The target is a DUF7718 domain-containing protein from Bacteria, and the sequence shown may be one domain of it: MVQYETKIGDRWYPVVRYDTAHGVAHKDVLNHRGLREKVMLGEMDYKEALNLADADIRENWTSYKAQFLRRMGK
The starting binder is a nanobody: QVQLVESGGGVVQTGDSLMLSCTVSGHTSSRAAVGWFRQTPRKQREFVAAILVTGGVPIYGNSVKGRFTVSRDNAKNMVYLRMNSLKPEDTAVYFCAVLRNYLVNIRGPENYNYWGQGTQVTVSS

A model of the two together, with the target as the first chain:
């Protein structure tokens, strides 16, 4: 499991999570209430899934944080 | 709009190496991926490999893992498939394709938005 978290005030919130089960990767998108969306990524070994998760978070974390904050303020 | 042109196909012998090229023209997003698929007559397209446009993360089909390498040259808008230790079962028409957003099943040909016309690879016994 690979997870991006953001700190808001004194609390850390999970924002996106990558995980594999039985060789199938998925991405969870969360809001402050919990799981909002699950995206199935297909068959992927652990190393491929880890590399994809790292690349996606490195490139997109600011967008993920901004979306999380917008939804939290609703 | 995206256009794709494959090149580098041909006839080789078992054990040989071959490199295919895909020229990718047009606008792609930072979440795009370029994939390679192959097809024999009367079979569905099989996933071979893909590479993320941003970050350069490669993903391989199980039948080619360890033998094939996908790479890219962003300056030239080129994606390459280096095929080593070729076998007769690798004989197929090879297609490159663009997936606009890799946050789907990257192995599924139905998710790819743009396709090249294909290049033939034939591996002799």
């Amino acid at each position: 499991m690979v997870q991006y978290e953001t700190k808001i005030g004194d609390r850390w919130y999970p924002v996106v999570r990558y995980d594999t089960a039985h060789g199938v990767a998925h991405k969870d998108v969360l809001n402050h209430r919990g799981l909002r969306e699950k995206v199935m990524l297909g068959e992927m070994d652990y190393k491929e899934a880890l590399n994809l998760a790292d690349a996606d978070i490195r490139e997109n974390w600011t967008s993920y944080k901004a979306q999380f904050l917008r939804r939290m303020g609703k | 709009q995206v256009q794709l042109v494959e090149s580098g196909g041909g006839v080789v012998q078992t054990g040989d190496s071959l490199m295919l090229s895909c020229t990718v023209s047009g606008h792609t997003s930072s979440r795009a991926a370029v994939g390679w698929f192959r097809q024999t007559p009367r079979k569905q397209r099989e996933f071979v490999a893909a590479i993320l446009v941003t970050g350069g993360v490669p993903i391989y089909g199980n039948s080619v893992k360890g033998r094939f390498t996908v790479s890219r040259d962003n300056a030239k808008n080129m994606v390459y498939l280096r095929m080593n230790s070729l076998k007769p079962e690798d004989t197929a028409v090879y297609f490159c394709a663009v997936l606009r957003n890799y946050l789907v099943n990257i192995r599924g040909p139905e998710n790819y938005n743009y396709w090249g016309q294909g290049t033939q690879v034939t591996v002799s016994s």
Every structure and every change in binding described here comes from computation, with nothing measured in the lab; residues are numbered sequentially along each chain.

The first step combines I59A, Y102F and L103D. In the starting design, I59 in CDR2 packs against the target's E48. In CDR3, Y102 packs on the target's L52 and D56 and hydrogen-bonds to D56, while L103 lies against K27. Our calculations indicate that I59A + Y102F + L103D disfavors complex formation with the target. The model no longer places the three new side chains reliably, so no new contacts can be read. One plausible cost is the tyrosine's hydroxyl, which phenylalanine lacks and so cannot offer to D56. The starting design stays the best so far.

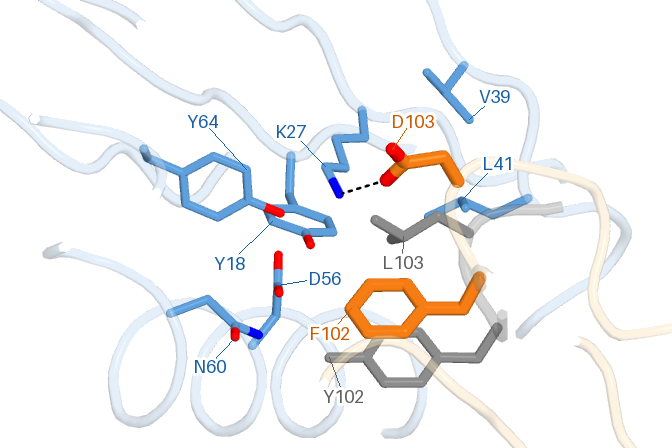
Close-up of Y102F and L103D, with the old side chains in gray, the new ones in orange and the target's Y18, K27, V39, L41, D56, N60 and Y64 in blue. Throughout, dashed lines are the polar contacts of just the one model drawn; a bond that most other predictions lack is treated as absent in the text.

The next step tries I59Y, Y102F and N105Q. I59 and Y102 start from the contacts just described, and N105 in CDR3 packs on the target's L41 and G42. Once I59Y + Y102F + N105Q is in the sequence, affinity is predicted to be lower. Again the new side chains have no dependable placement. The missing hydroxyl at 102 is a candidate once more, but three replacements arrive together and none can be singled out. The best design so far is unchanged.

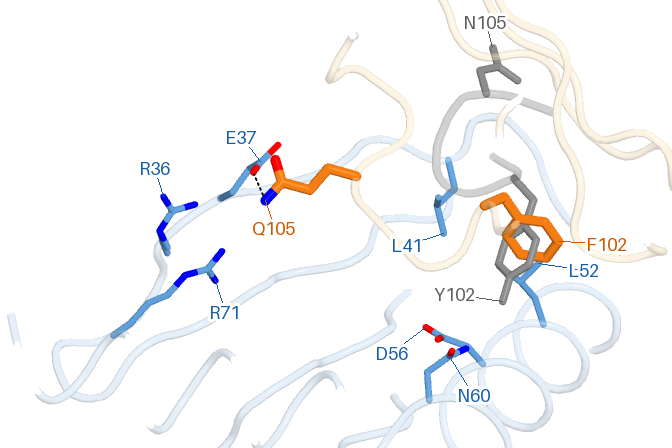
Close-up of Y102F and N105Q beside the target's R36, E37, L41, L52, D56, N60 and R71.

Now L103Q and N105M go in together, at the leucine that lies on the target's K27 and the asparagine that packs on L41 and G42. L103Q + N105M, when compared with the best design so far, is predicted to produce looser binding. Neither new residue settles into a trustworthy position. Glutamine is more polar than leucine, which may weaken the packing at 103, though the pair does not show which member is to blame. Neither is kept.

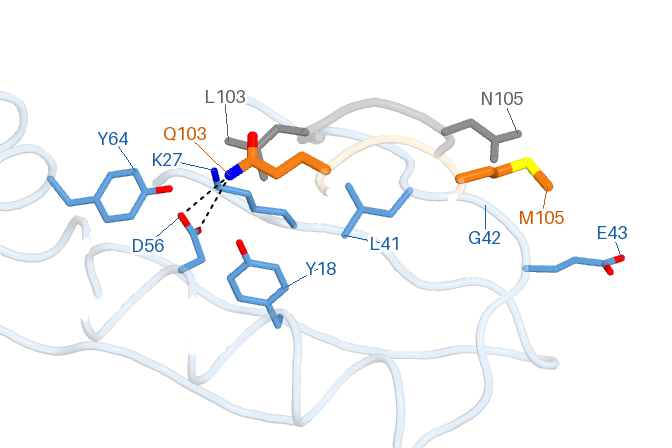
Close-up of L103Q and N105M beside the target's Y18, K27, L41, G42, E43, D56 and Y64.

The following step pairs I59Q with N105I. Before the change, I59 packs on the target's E48 and N105 on L41 and G42. Our calculations indicate that I59Q + N105I disfavors complex formation with the target. The contacts of both new residues are too uncertain to interpret. Position 59 trades a nonpolar side chain for a polar one, a possible cause that this pair cannot isolate. The starting design remains the best so far.

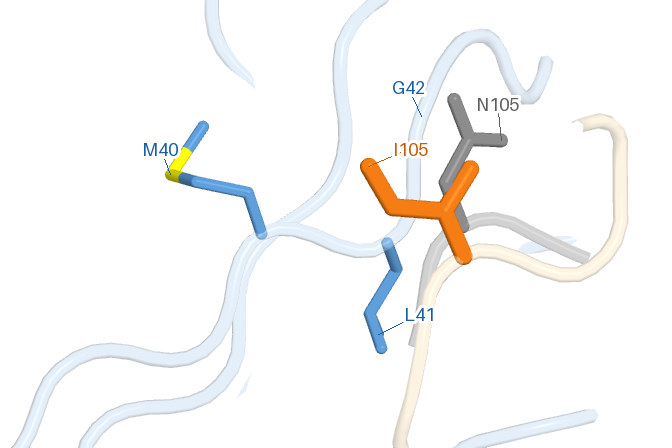
Close-up of N105I, laid onto the earlier design's pose, beside the target's M40, L41 and G42.

Next come L52N, P58V and R107Y. The binder's L52 and P58, both in CDR2, make only light contact, with the target's L52 and E48 respectively. R107 in CDR3 does much more: it packs on E43, hydrogen-bonds to that residue's backbone and forms a salt bridge with E48. Once L52N + P58V + R107Y is in the sequence, affinity is predicted to be lower. No reliable new contacts appear. Tyrosine lacks arginine's positive charge, so the lost attraction to E48 probably contributes. None of the three is carried forward.

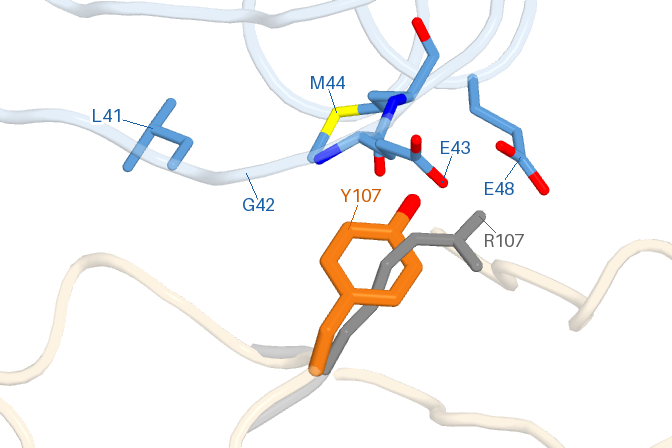
Close-up of R107Y, laid onto the earlier design's pose, beside the target's L41, G42, E43, M44 and E48.

Another CDR3 set follows: Y102M, N105E and R107Y. It alters the tyrosine at the target's L52 and D56, the asparagine at L41 and G42, and the arginine at E43 and E48. Y102M + N105E + R107Y, when compared with the best design so far, is predicted to produce looser binding. The altered loop has no well-defined placement. Removing a positive charge and adding a negative one near the target's acidic residues may well be unfavorable. The best design so far stands.

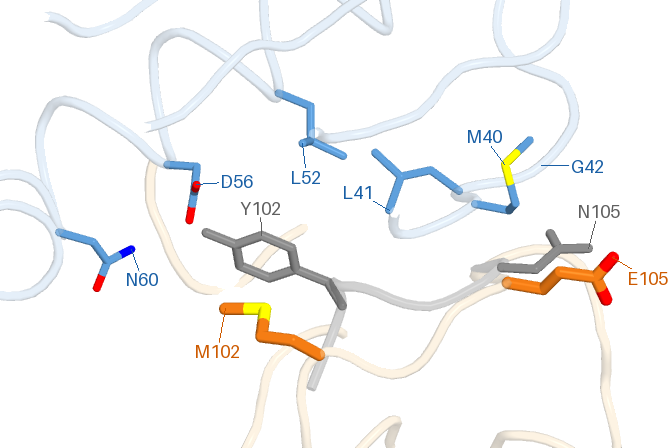
Close-up of Y102M and N105E, laid onto the earlier design's pose, beside the target's M40, L41, G42, L52, D56 and N60.

I59Y, Y102R and V104I make up the next step. I59 and Y102 have their usual contacts with E48 and with L52 and D56; V104 in CDR3 only grazes the target's M40 and L41. Our calculations indicate that I59Y + Y102R + V104I disfavors complex formation with the target. The new contacts cannot be resolved. Arginine's charge is opposite to that of D56, yet this evidently does not rescue the combination, perhaps because the aromatic ring is gone. All three are dropped.

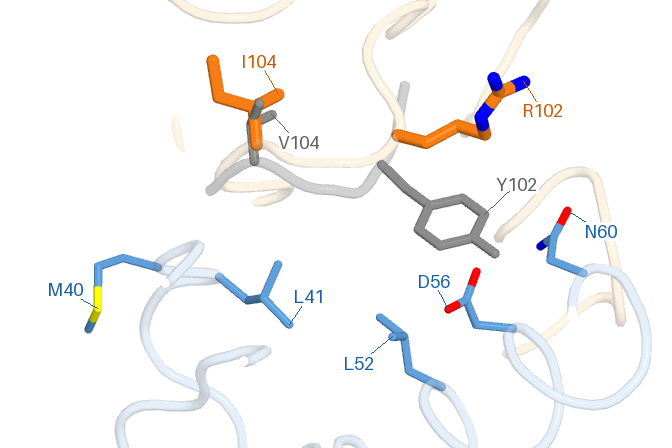
Close-up of Y102R and V104I, laid onto the earlier design's pose, beside the target's M40, L41, L52, D56 and N60.

The step after that brings V53W, G56N and I106L. V53 and G56, in CDR2, have no steady contact with the target, and I106 in CDR3 just touches L41. Once V53W + G56N + I106L is in the sequence, affinity is predicted to be about the same. W53 and N56 still find no steady partner. L106 lightly touches the target's L41, M44 and L52, while T54 elsewhere in CDR2 loses its packing on E59. These small shifts may offset each other. With no clear gain, the set is not carried forward.

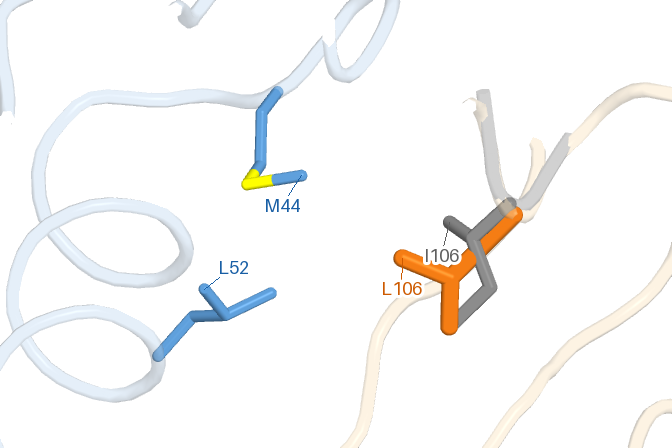
Close-up of I106L beside the target's M44 and L52.

L52Y and N105P are tried next. The binder's L52 has its light contact with the target's L52, and N105 its packing on L41 and G42. L52Y + N105P, when compared with the best design so far, is predicted to produce looser binding. Neither replacement gives a dependable contact, and the pair leaves open whether the tyrosine, the proline or both are responsible. The starting design still leads.

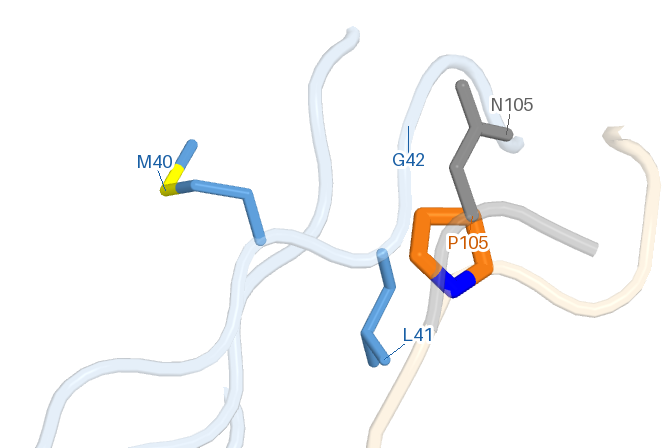
Close-up of N105P beside the target's M40, L41 and G42.

T54H, L103T and V104W come next. T54 packs on the target's E59, L103 on K27, and V104 lightly touches M40 and L41. Our calculations indicate that T54H + L103T + V104W disfavors complex formation with the target. The new side chains are not placed with any certainty. Threonine is smaller and more polar than leucine, so poorer packing at 103 is one possible reason among three changes. None is kept.

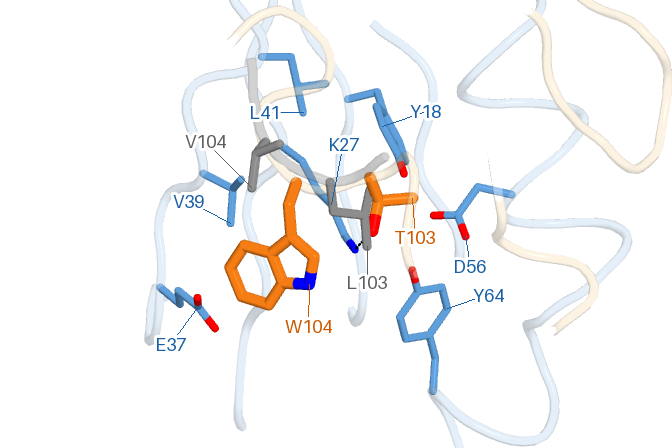
Close-up of L103T and V104W beside the target's Y18, K27, E37, V39, L41, D56 and Y64.

R31K and G55R form the next step. R31 in CDR1 hydrogen-bonds to the target's Y64 but sits near K27, a like charge. G55 in CDR2 has no steady contact. Once R31K + G55R is in the sequence, affinity is predicted to be higher. K31 only brushes N60 and Y64, and L103 loses its packing on K27. R55, however, packs on the target's A55 and R58 and forms a salt bridge with E59. That pairing of opposite charges is the likeliest source of the gain, although the two edits are not separated. Both are carried forward.

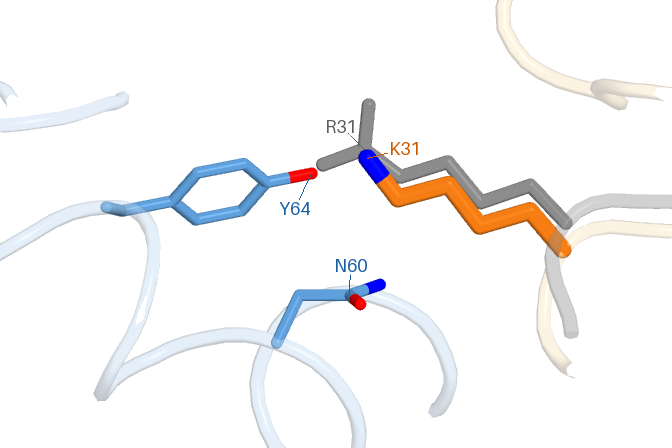
Close-up of R31K beside the target's N60 and Y64.

On this new background, P58A, L99A and N105P are introduced. P58 lightly touches the target's E48, L99 in CDR3 has no steady contact, and N105 packs on L41 and G42. P58A + L99A + N105P, when compared with the best design so far, is predicted to produce tighter binding. A58 and P105 keep the contacts of the residues they replace, A99 still has none, and S30 loses its packing on E59. The contacts therefore do not explain the gain. N105P fared worse earlier beside L52Y, so its effect may depend on its company. All three are carried forward.

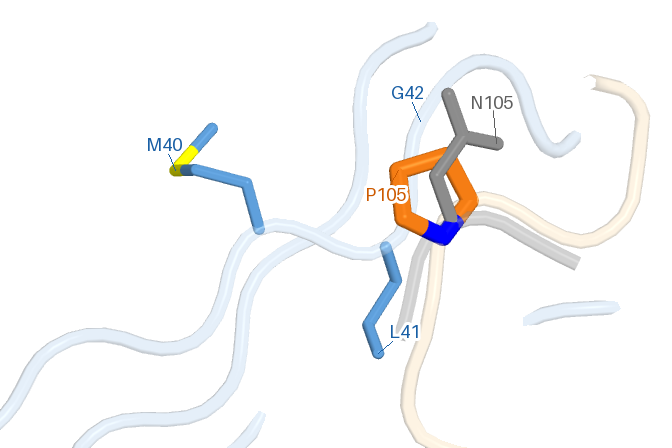
Close-up of N105P beside the target's M40, L41 and G42.

A58I, V104L and P105G follow. A58 has its light touch on the target's E48, V104 grazes M40 and L41, and P105 packs on L41 and G42. Our calculations indicate that A58I + V104L + P105G strongly disfavors complex formation with the target. No trustworthy contacts remain at these positions. Glycine has no side chain with which to cover L41, a possible part of this large loss. The previous design stays the best so far.

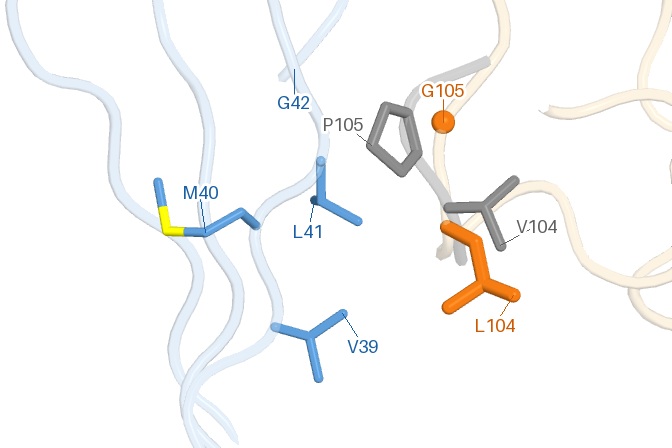
Close-up of P105G and V104L beside the target's V39, M40, L41 and G42.

The next pair is Y102W and V104H. In the current best design, Y102 packs on the target's L52 and D56 and hydrogen-bonds to both D56 and N60, while V104 lightly touches M40 and L41. Once Y102W + V104H is in the sequence, affinity is predicted to be far lower. The model cannot settle either new side chain. Tryptophan is aromatic but larger and without the hydroxyl, so it may be a poor stand-in. Both are set aside.

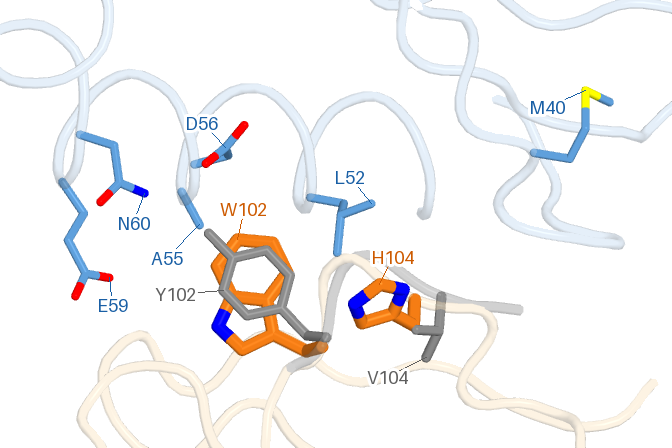
Close-up of Y102W and V104H beside the target's M40, L52, A55, D56, E59 and N60.

I59V, Y102F and V104Y come next, altering the isoleucine on E48, the tyrosine at L52, D56 and N60, and the valine near M40 and L41. I59V + Y102F + V104Y, when compared with the best design so far, is predicted to produce much looser binding. The new contacts are again indistinct. Phenylalanine retains the ring but not the hydroxyl, which points to the polar group as important, without proving it. The best design so far is unchanged.

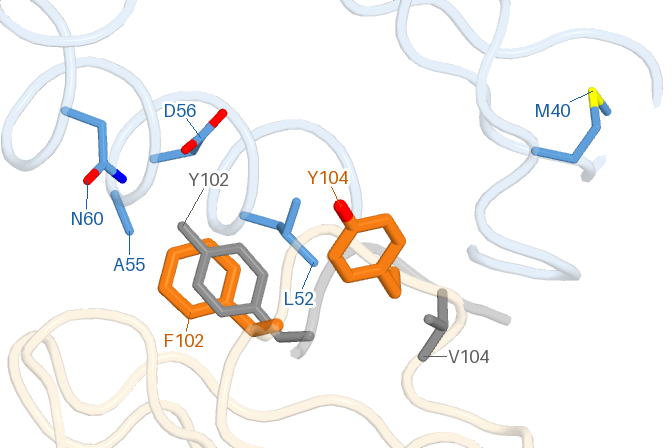
Close-up of Y102F and V104Y beside the target's M40, L52, A55, D56 and N60.

V34I, I106L and R107K are next. V34 in CDR1 has no steady contact and I106 only touches L41. R107 packs on E43, hydrogen-bonds to its backbone and forms a salt bridge with E48. Our calculations indicate that V34I + I106L + R107K favors complex formation with the target. I34 remains without a contact and L106 still just touches L41. K107 keeps its packing on E43 but not the hydrogen bond or salt bridge, while I59 gains packing on M44. That added nonpolar contact may help, though the contacts do not fully account for the gain. All three are carried forward.

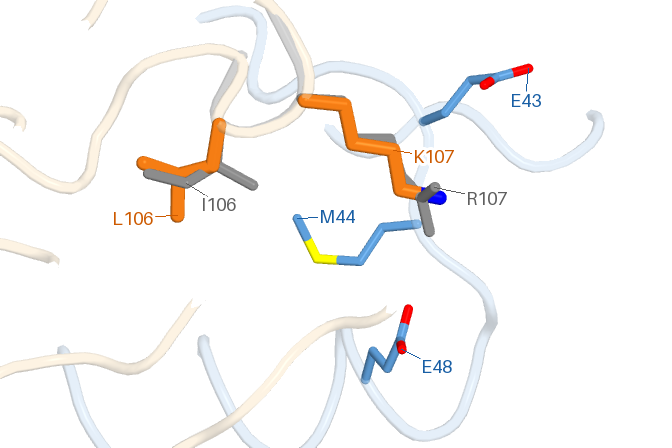
Close-up of R107K and I106L beside the target's E43, M44 and E48.

S30N, Y102V and P105R are then combined. S30 in CDR1 lightly touches the target's E59, Y102 holds L52, D56 and N60, and P105 packs on L41 and G42. Once S30N + Y102V + P105R is in the sequence, affinity is predicted to be far lower. None of the new residues has a clear placement. Valine has neither the ring nor the hydroxyl of tyrosine, a likely contributor among the three. None is kept.

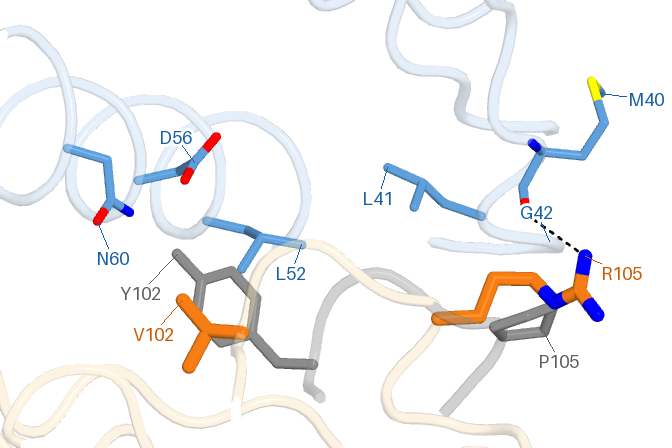
Close-up of P105R and Y102V beside the target's M40, L41, G42, L52, D56 and N60.

The overall best design therefore carries R31K + V34I + G55R + P58A + L99A + N105P + I106L + R107K. It is predicted to bind far better than the starting design, with moderate confidence in its modelled interface: QVQLVESGGGVVQTGDSLMLSCTVSGHTSSKAAIGWFRQTPRKQREFVAAILVTRGVAIYGNSVKGRFTVSRDNAKNMVYLRMNSLKPEDTAVYFCAVARNYLVPLKGPENYNYWGQGTQVTVSS

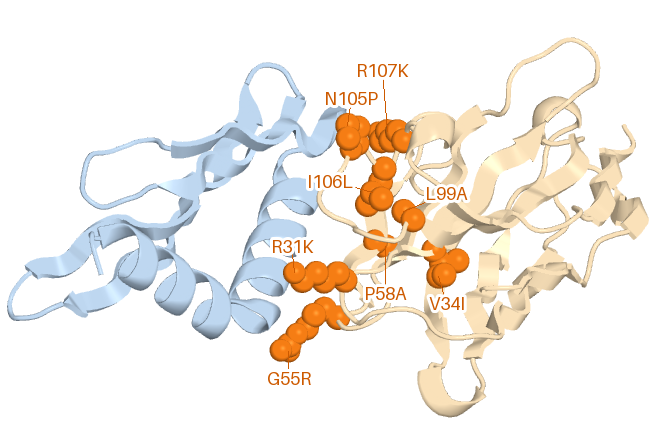
The whole complex, with the target in pale blue, the binder in pale orange and the side chains that differ from the start as orange spheres.

What the predictions favor for this target is a binder that meets its acidic residues with positive charge and its nonpolar patches with well-packed side chains. At 102, they favor tyrosine, which packs on L52 and D56 and hydrogen-bonds to D56 and N60; every substitute tried there comes with a loss, though never alone. At 59, isoleucine packs on M44 and E48, and at 103, leucine ends up against L41; replacements at both also accompany losses, always in company. V57 adds packing on N51 and L52, and was never varied. Positive charge suits 55, where arginine reaches E59, and 107, where lysine serves beside E43 but tyrosine appears in losing sets. K65 forms salt bridges with D45 and E48, and the backbone of Y60 hydrogen-bonds to E48. Proline at 105 fits over L41 and G42 in the best design, but its mixed record argues for testing it by itself. The predictions advise against disturbing V104, despite its light contacts, and against stripping the ring or hydroxyl from Y102. Single replacements would show which of these cautions truly hold.